# A helical minibinder against a DUF3598 domain-containing protein

The target, a DUF3598 domain-containing protein from Pseudomonadota: MTALINEPGVREAMPLLASNEGVWEGWYRYYDAKTGELTDQHRSRLICRLFSKDGVDHYHQTNHYYWDDGRAEVRDFPAIYRDGRIWWDNDLIKGWAAAMQPDDFNRSTCLNWTRHDEPGIYLYEMIQNNDERTNRARTWQWFRDGKCYQRTLIDEVFVTRDWKNWSDESAPDI

The starting binder, a minibinder of 74 residues: DDDEDDEEYFQKQSKLHKLQNRLSRKLIAAAKKSGGDIKAMSKFLQNFFRKNSDNPDEVLDREEEVEEFIFSQV

Computed backbone of the complex, before any changes:
């Protein structure tokens, strides 16, 4: 006889993360941790998709990056919900996101992840949303050998929840 | 609605994005050597993948032909 535990989906279990579903636009700025010097920047459009398949909730983020010199890249970060977290394990990153505890204001999500193209590093990310869910700030702390060597500061504004009908092809004008 | 098809769709889109990024890096490297117009080349590449996003297998099954075509246009 098998006992089944009815677990909530990502919308119920991680309502702050789920509130990020939709399209966000903003800026990424990269800083040397020792000198504080700005070393790179680009605009972004992130499309955060929430959907279910075969009883599993997926959080699939697609990041569009646009540099001032005209370069552009598109990166995909598929995650699944399991056991109070979303999890990444793809060819770019491995890691997780969880609601910060304690968080009396329900504003903070903590992430830890590694990149396969930069062996020996790990990152901590914090996402902090305002109460209106119209703006968020994200920070990345890049660690190698126990030392933070780079910070990324990301500022984003919410555009729309309707990611299924998103079709804007241009770089964001922010 | 269409949740069951979304995962397969996104898997193919992810493969298209990886190809696009790989070609973008090759084009930019070539442009730096020859003094080419990075902005024009990047825009051409973005438009190509946007126009072909509904037909991923036609691109993914012919990656070498797609690369040769794109490089012939820039």
């Amino acid at each position: 006889m098998t006992a089944l535990i009815n677990e909530p989906g990502v919308r119920e279990a991680m309502p702050l993360l789920a509130s990020n579903e939709g399209v966000w636009e903003g800026w990424y700025r990269y800083y040397d941790a020792k000198t504080g010097e700005l070393t790179d920047q680009h605009r972004s459009r992130l499309i955060c998709r929430l959907f279910s398949k075969d009883g599993v909730d997926h959080y699939h983020q697609t990041n569009h990056y646009y540099w001032d010199d005209g370069r552009a890249e598109v990166r995909d970060f598929p995650a699944i919900y399991r056991d109070g977290r979303i999890w990444w394990d793809n060819d770019l990153i491995k890691g997780w996101a969880a609601a910060m505890q304690p968080d009396d204001f329900n504003r903070s999500t903590c992430l830890n992840w590694t990149r396969h193209d930069e062996p020996g590093i790990y990152l901590y990310e914090m996402i902090q949303n305002n109460d209106e869910r119209t703006n968020r700030a994200r920070t990345w702390q890049w660690f190698r050998d126990g030392k933070c060597y780079q910070r990324t500061l990301i500022d984003e504004v919410f555009v729309t929840r309707d990611w299924k009908n998103w079709s804007d092809e241009s770089a964001p004008d922010i | 609605d269409d949740d069951e098809d979304d995962e397969e769709y996104f898997q193919k889109q992810s493969k298209l994005h990886k190809l696009q990024n790989r070609l973008s890096r090759k084009l930019i490297a070539a442009a730096k050597k020859s003094g080419g117009d990075i902005k024009a080349m990047s825009k051409f590449l973005q438009n190509f993948f946007r126009k072909n996003s509904d037909n991923p297998d036609e691109v993914l099954d012919r990656e070498e032909e797609v690369e040769e075509f794109i490089f012939s246009q820039v």

The site lay mostly on the target's strands. The binder's first helix ran across them, with Glu7 and Phe10 near the target's Phe51, His17 hydrogen-bonded to its Asp76, and Asn21 bonded to the backbone of its Val74. The binder's Lys18 and Arg25 formed salt bridges with the target's Asp91 and Glu73, while the second helix met the target mainly around Gly70 and Ala72.

None of these binders was made or assayed, so every structure and binding effect here is a prediction. Each candidate carried one mutation in the binder and was compared with the incumbent, the best design up to that point.

## The first helix over the target's Phe51

With phenylalanine 10 changed to leucine, the predicted verdict for binding was a large improvement. Phe10 had rested against the target's Arg49, Phe51, His60 and Trp163. Leucine kept these contacts except for Trp163, and the binder's His17 stopped packing against the target's Asp76. Lost contacts hardly explain a gain, but a smaller, still hydrophobic side chain may have let the helix seat more comfortably. This candidate became the incumbent.

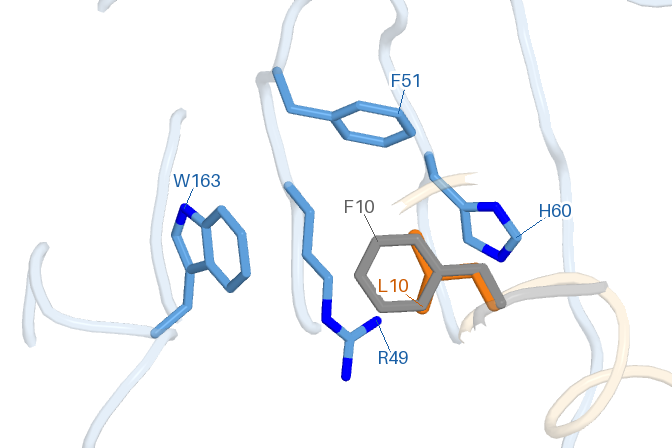
Phenylalanine 10 to leucine beside the target's Arg49, Phe51, His60 and Trp163, with the old side chain gray, the new one orange and target residues blue. Here and below, any dashes link polar atoms that lie close in one sampled model; only those that persist from model to model count as bonds in the text.

Glutamate 7 to leucine was likely, relative to the incumbent, to benefit binding. The glutamate had lain against the target's Phe51 and Lys53 and formed a salt bridge with that lysine. Leucine gave up the bridge, stayed against both residues and also reached the target's His58. Nonpolar cover for the aromatic rings and the lysine's hydrocarbon stem was probably worth more than the ion pair. Leu7 was carried forward with Leu10.

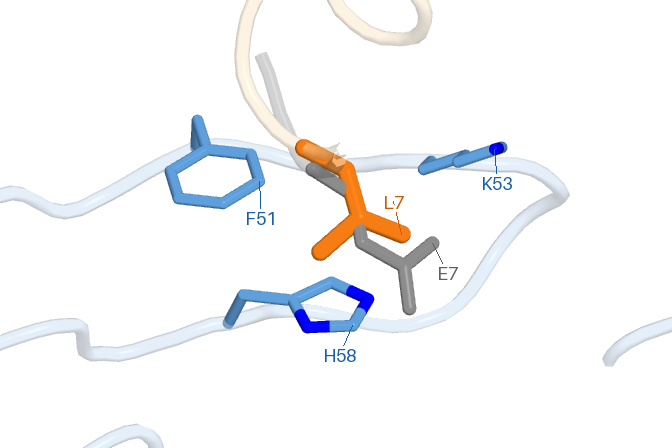
Glutamate 7 to leucine, with the target's Phe51, Lys53 and His58.

## The middle of the first helix and the second helix

Introducing serine 24 to isoleucine left the predicted affinity about unchanged. Serine had only grazed the target's Ala72, and isoleucine settled against it, but the binder's neighboring Arg25 lost its salt bridge to the target's Glu73. The gain and loss may have cancelled, and Ser24 stayed.

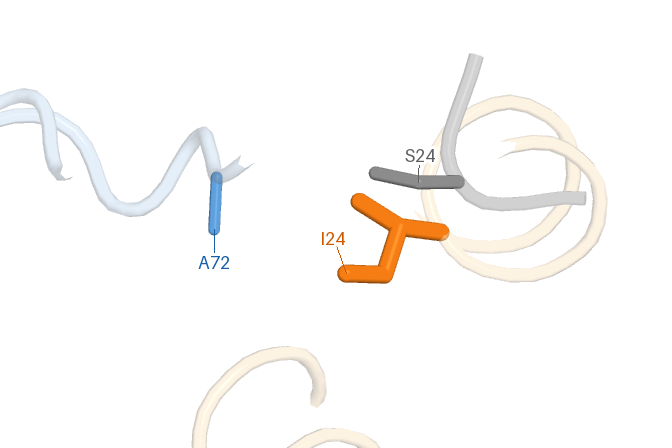
Serine 24 to isoleucine, with the target's Ala72.

For serine 14 to threonine, the computed verdict was a large impairment. Ser14 had sat against the target's Asp76, whereas the candidate could not be placed reliably on the target, leaving no new contacts to interpret. Threonine adds a methyl branch close to the backbone and favors helices poorly, so crowding or helix strain is a plausible cause. The serine was retained.

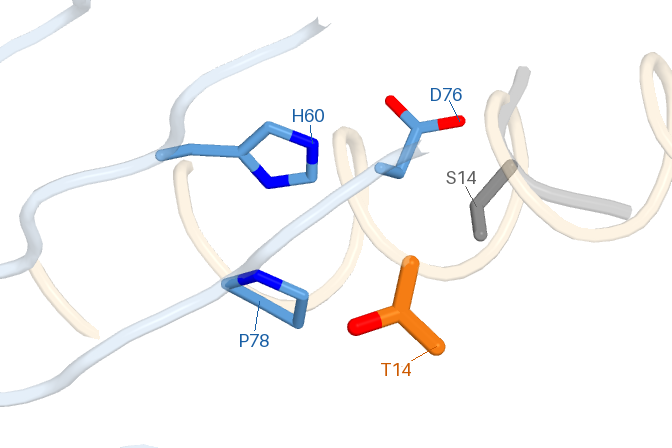
Serine 14 to threonine, laid onto the earlier design's pose, with the target's His60, Asp76 and Pro78.

Leucine 45 to isoleucine was likely neutral for binding. Neither side chain made lasting contact with the target from this position in the second helix, so rearranging the branch presumably made little difference to the interface. The incumbent stood.

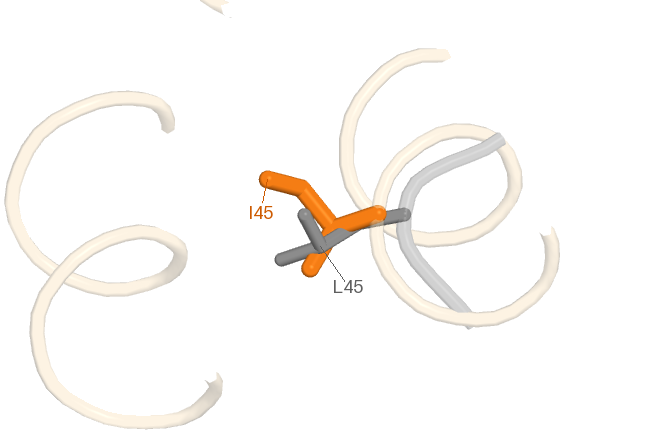
Leucine 45 to isoleucine, with no target residue close enough to be drawn.

## The amino terminus and the contact face of the first helix

Changing aspartate 3 to glutamate left the modelled affinity much as it was. In the incumbent, Asp3 leaned on the target's Ser52, while the longer glutamate found no stable partner. That contact seemed to be worth little, and the mutation was not kept.

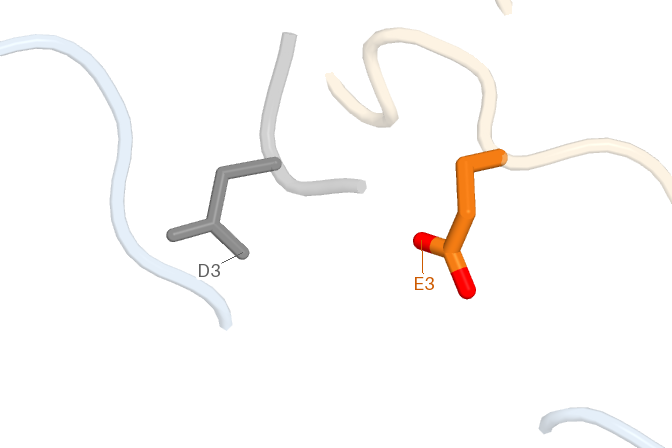
Aspartate 3 to glutamate, with the old binder laid onto the new pose and no target residue near enough to show.

When leucine 10 was changed to glutamate, the prediction was a large impairment. Glutamate lay against the same target residues, Arg49, Phe51 and His60, and even formed a salt bridge with Arg49. However, it also brought its negative charge near the target's Asp76. That repulsion, together with the cost of stripping water from a carboxylate beside aromatic rings, probably outweighed the bridge. Leu10 remained, having fared better than both a larger aromatic residue and an acidic one.

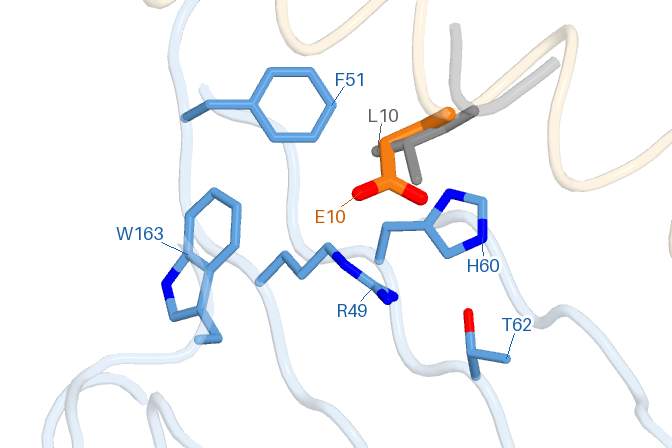
Leucine 10 to glutamate, with the target's Arg49, Phe51, His60, Thr62 and Trp163.

Aspartate 2 to glutamate was expected to be neutral for binding. This residue, in the loop before the first helix, had no persistent hold on the target in either form. The binder's Asp5 gained a salt bridge to the target's Lys53, but with no evident benefit, and the incumbent was unchanged.

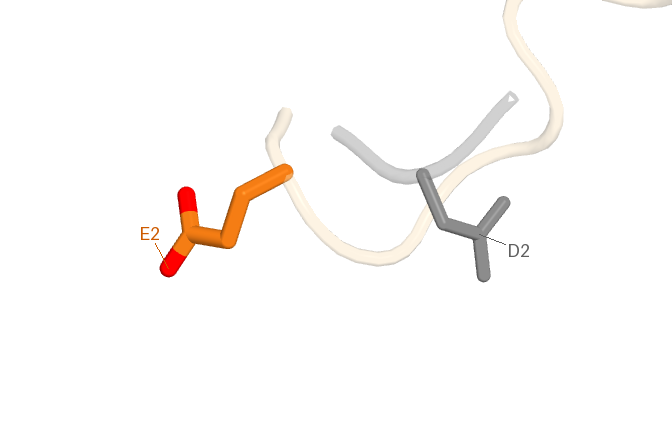
Aspartate 2 to glutamate, with the old binder laid onto the new pose and no target residue in range.

Introducing serine 24 to tryptophan decreased the predicted affinity. Like isoleucine, tryptophan made fuller contact with the target's Ala72 than serine had, but this time the binder's Gln46 lost its own contact with that alanine. The position seemed to have room for a medium side chain, while the bulky indole may have displaced the second helix. Ser24 was kept.

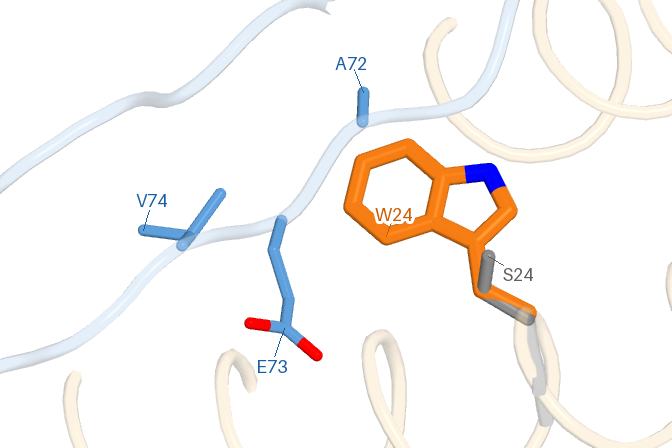
Serine 24 to tryptophan, with the target's Ala72, Glu73 and Val74.

With glutamate 4 changed to glutamine, the computed verdict was no real change. Glu4 had been near the like charge of the target's Asp54, and the neutral glutamine made no consistent contact. Meanwhile, the binder's Asp5 came to lie against the target's Lys53 and formed a salt bridge with it. Both changes looked favorable on paper, yet the candidate did not displace the incumbent.

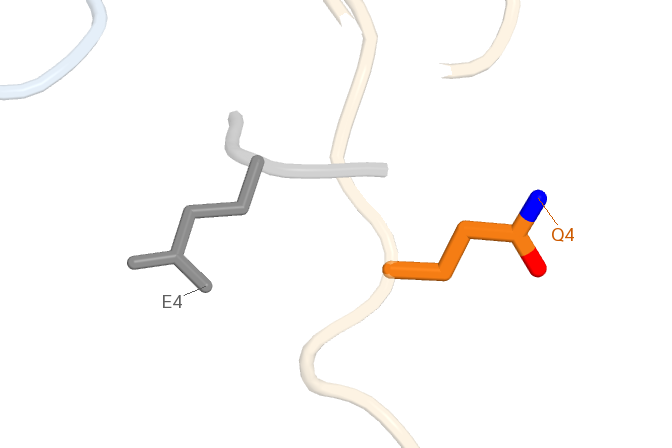
Glutamate 4 to glutamine, with the old binder laid onto the new pose and no target residue close enough to appear.

Aspartate 3 to tyrosine was likely neutral for binding, relative to the incumbent. The ring kept the contact with the target's Ser52 and extended to Lys53, and the binder's Gln46 gained a hydrogen bond to the backbone of the target's Gly70. With aspartate, glutamate and tyrosine all faring alike, position 3 appeared too peripheral to matter much. Asp3 stayed.

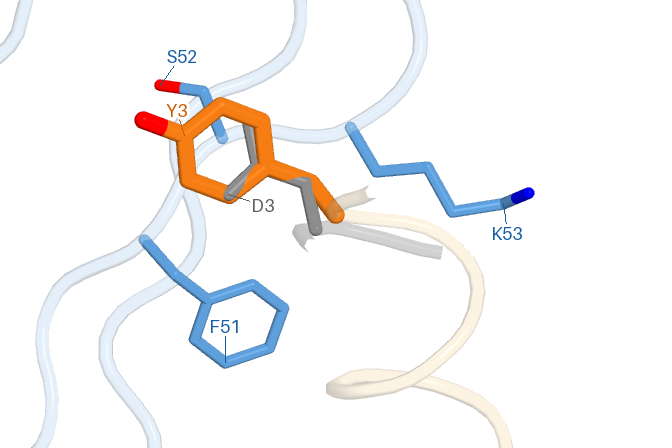
Aspartate 3 to tyrosine, with the target's Phe51, Ser52 and Lys53.

## The edges of the interface

Introducing glutamine 46 to methionine left the expected affinity essentially unchanged. Glutamine had rested on the target's Ala72 from the second helix, and methionine reached Tyr66 as well. A flexible nonpolar chain suits an aromatic neighbor, but the added contact was perhaps too slight to pay off. It was not adopted.

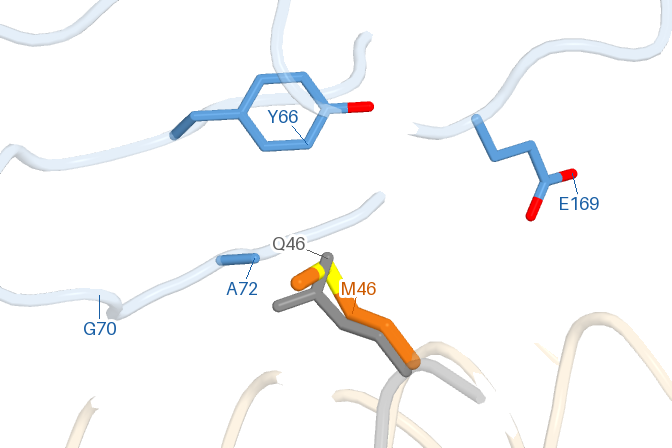
Glutamine 46 to methionine, with the target's Tyr66, Gly70, Ala72 and Glu169.

For aspartate 6 to glutamine, the predicted verdict was no appreciable change. Asp6 had touched the target's Phe51 and formed a salt bridge with its Lys164. Glutamine held on to Phe51 and traded the bridge for contact with Trp163, apparently an even exchange. The aspartate remained.

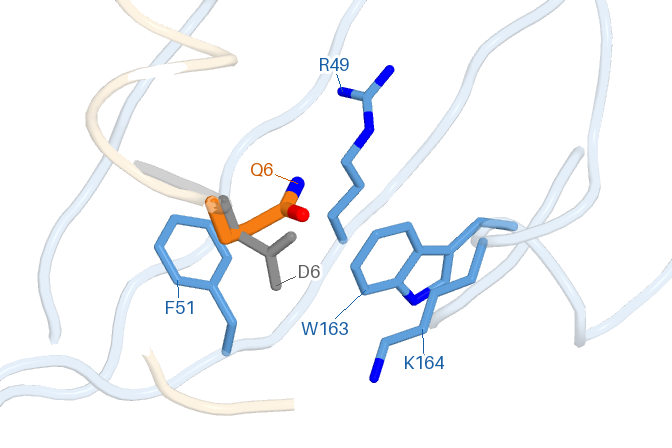
Aspartate 6 to glutamine, with the target's Arg49, Phe51, Trp163 and Lys164.

Glutamate 8 to aspartate was predicted to be neutral for binding. Although next to Leu7 in the first helix, position 8 did not engage the target steadily with either acid. Shortening the chain while keeping its charge probably altered little, and Glu8 was left in place.

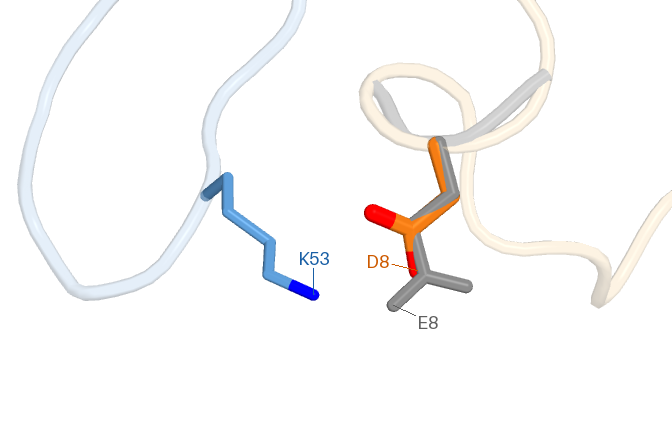
Glutamate 8 to aspartate, with the target's Lys53.

Changing aspartate 1 to asparagine left the computed affinity about the same. Both residues merely brushed the target's Lys164, which suggested that the charge on this terminal side chain contributed little. The incumbent again stood.

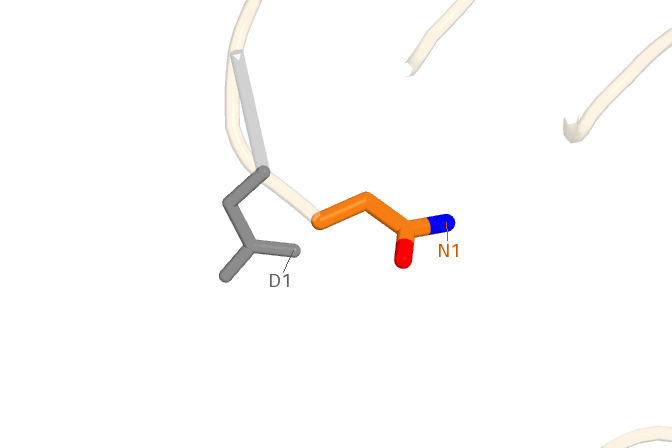
Aspartate 1 to asparagine, with no target residue near enough to be drawn.

With glutamate 4 changed to arginine, the modelled verdict was a large impairment. Reversing the charge near the target's Asp54 might have replaced repulsion with attraction, but no dependable binding arrangement emerged, so contacts cannot explain the result. Since glutamine had been tolerated, losing the acid was unlikely to be the cause. Arginine's length, or its positive charge near the target's Lys53, may have been responsible. Glu4 was retained.

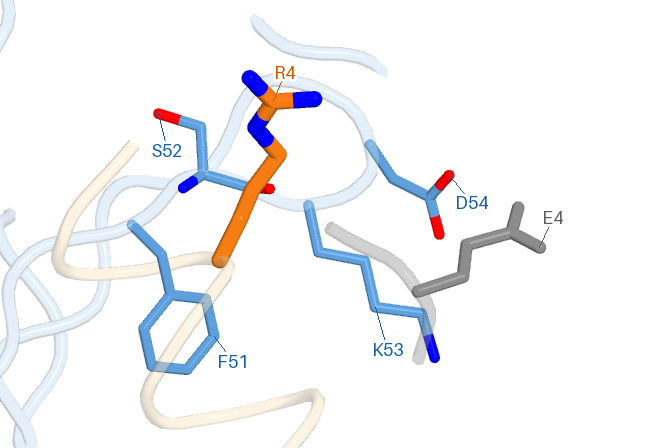
Glutamate 4 to arginine, laid onto the earlier design's pose, with the target's Phe51, Ser52, Lys53 and Asp54.

Glutamate 4 to aspartate was likely neutral for binding. The shorter acid no longer approached the target's Asp54 and made no regular contact of its own. As with glutamine, relieving that repulsion brought no clear gain, so it had probably been mild. The incumbent was kept.

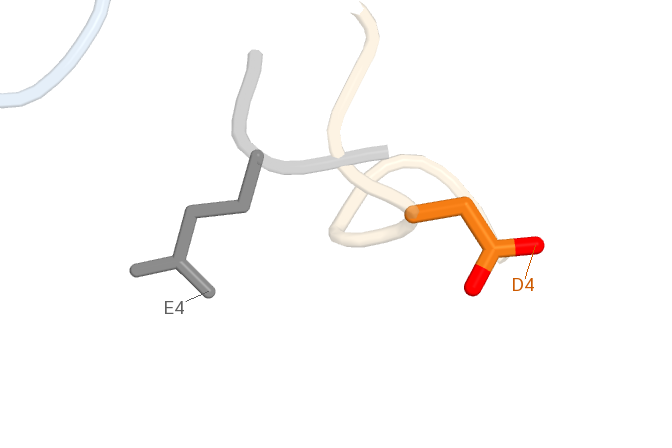
Glutamate 4 to aspartate, with the old binder laid onto the new pose and no target residue close enough to show.

## What the target wants from a binder

The best design overall carried phenylalanine 10 to leucine and glutamate 7 to leucine. Its interface was modelled with confidence, and it was predicted to bind far better than the starting binder.

Its sequence: DDDEDDLEYLQKQSKLHKLQNRLSRKLIAAAKKSGGDIKAMSKFLQNFFRKNSDNPDEVLDREEEVEEFIFSQV

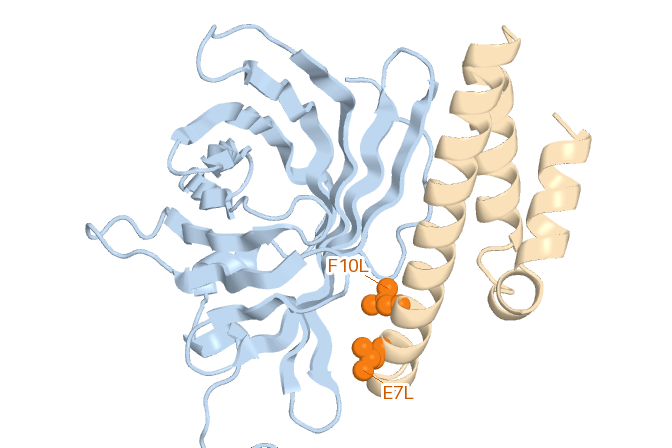
The whole final complex, with the target pale blue, the binder pale orange and the side chains that differ from the start as orange spheres.

The predictions favored medium-sized aliphatic side chains at binder positions 7 and 10, where leucines covered the target's Phe51 and its neighbors Arg49, Lys53, His58 and His60. At both positions leucine beat glutamate, even though glutamate formed a salt bridge. They also favored a small serine at position 14, against the target's Asp76.

Further along, the binder's His17, Lys18, Asn21 and Arg25 made polar contacts with the target's Asp76, Asp91, Val74 backbone and Glu73, respectively. Binder Ile28 lay against target Arg71, and binder Ser42 bonded to the backbone of target Gly70. These positions were never varied, so their importance rests on the modelled structure alone.

The substitutions tried at binder positions 1, 2, 3, 6, 8, 45 and 46 made little predicted difference, and position 4 accepted either acid or glutamine. The predictions argued against an acid or a return to phenylalanine at position 10, threonine at 14, a side chain as bulky as tryptophan at 24, and arginine at 4.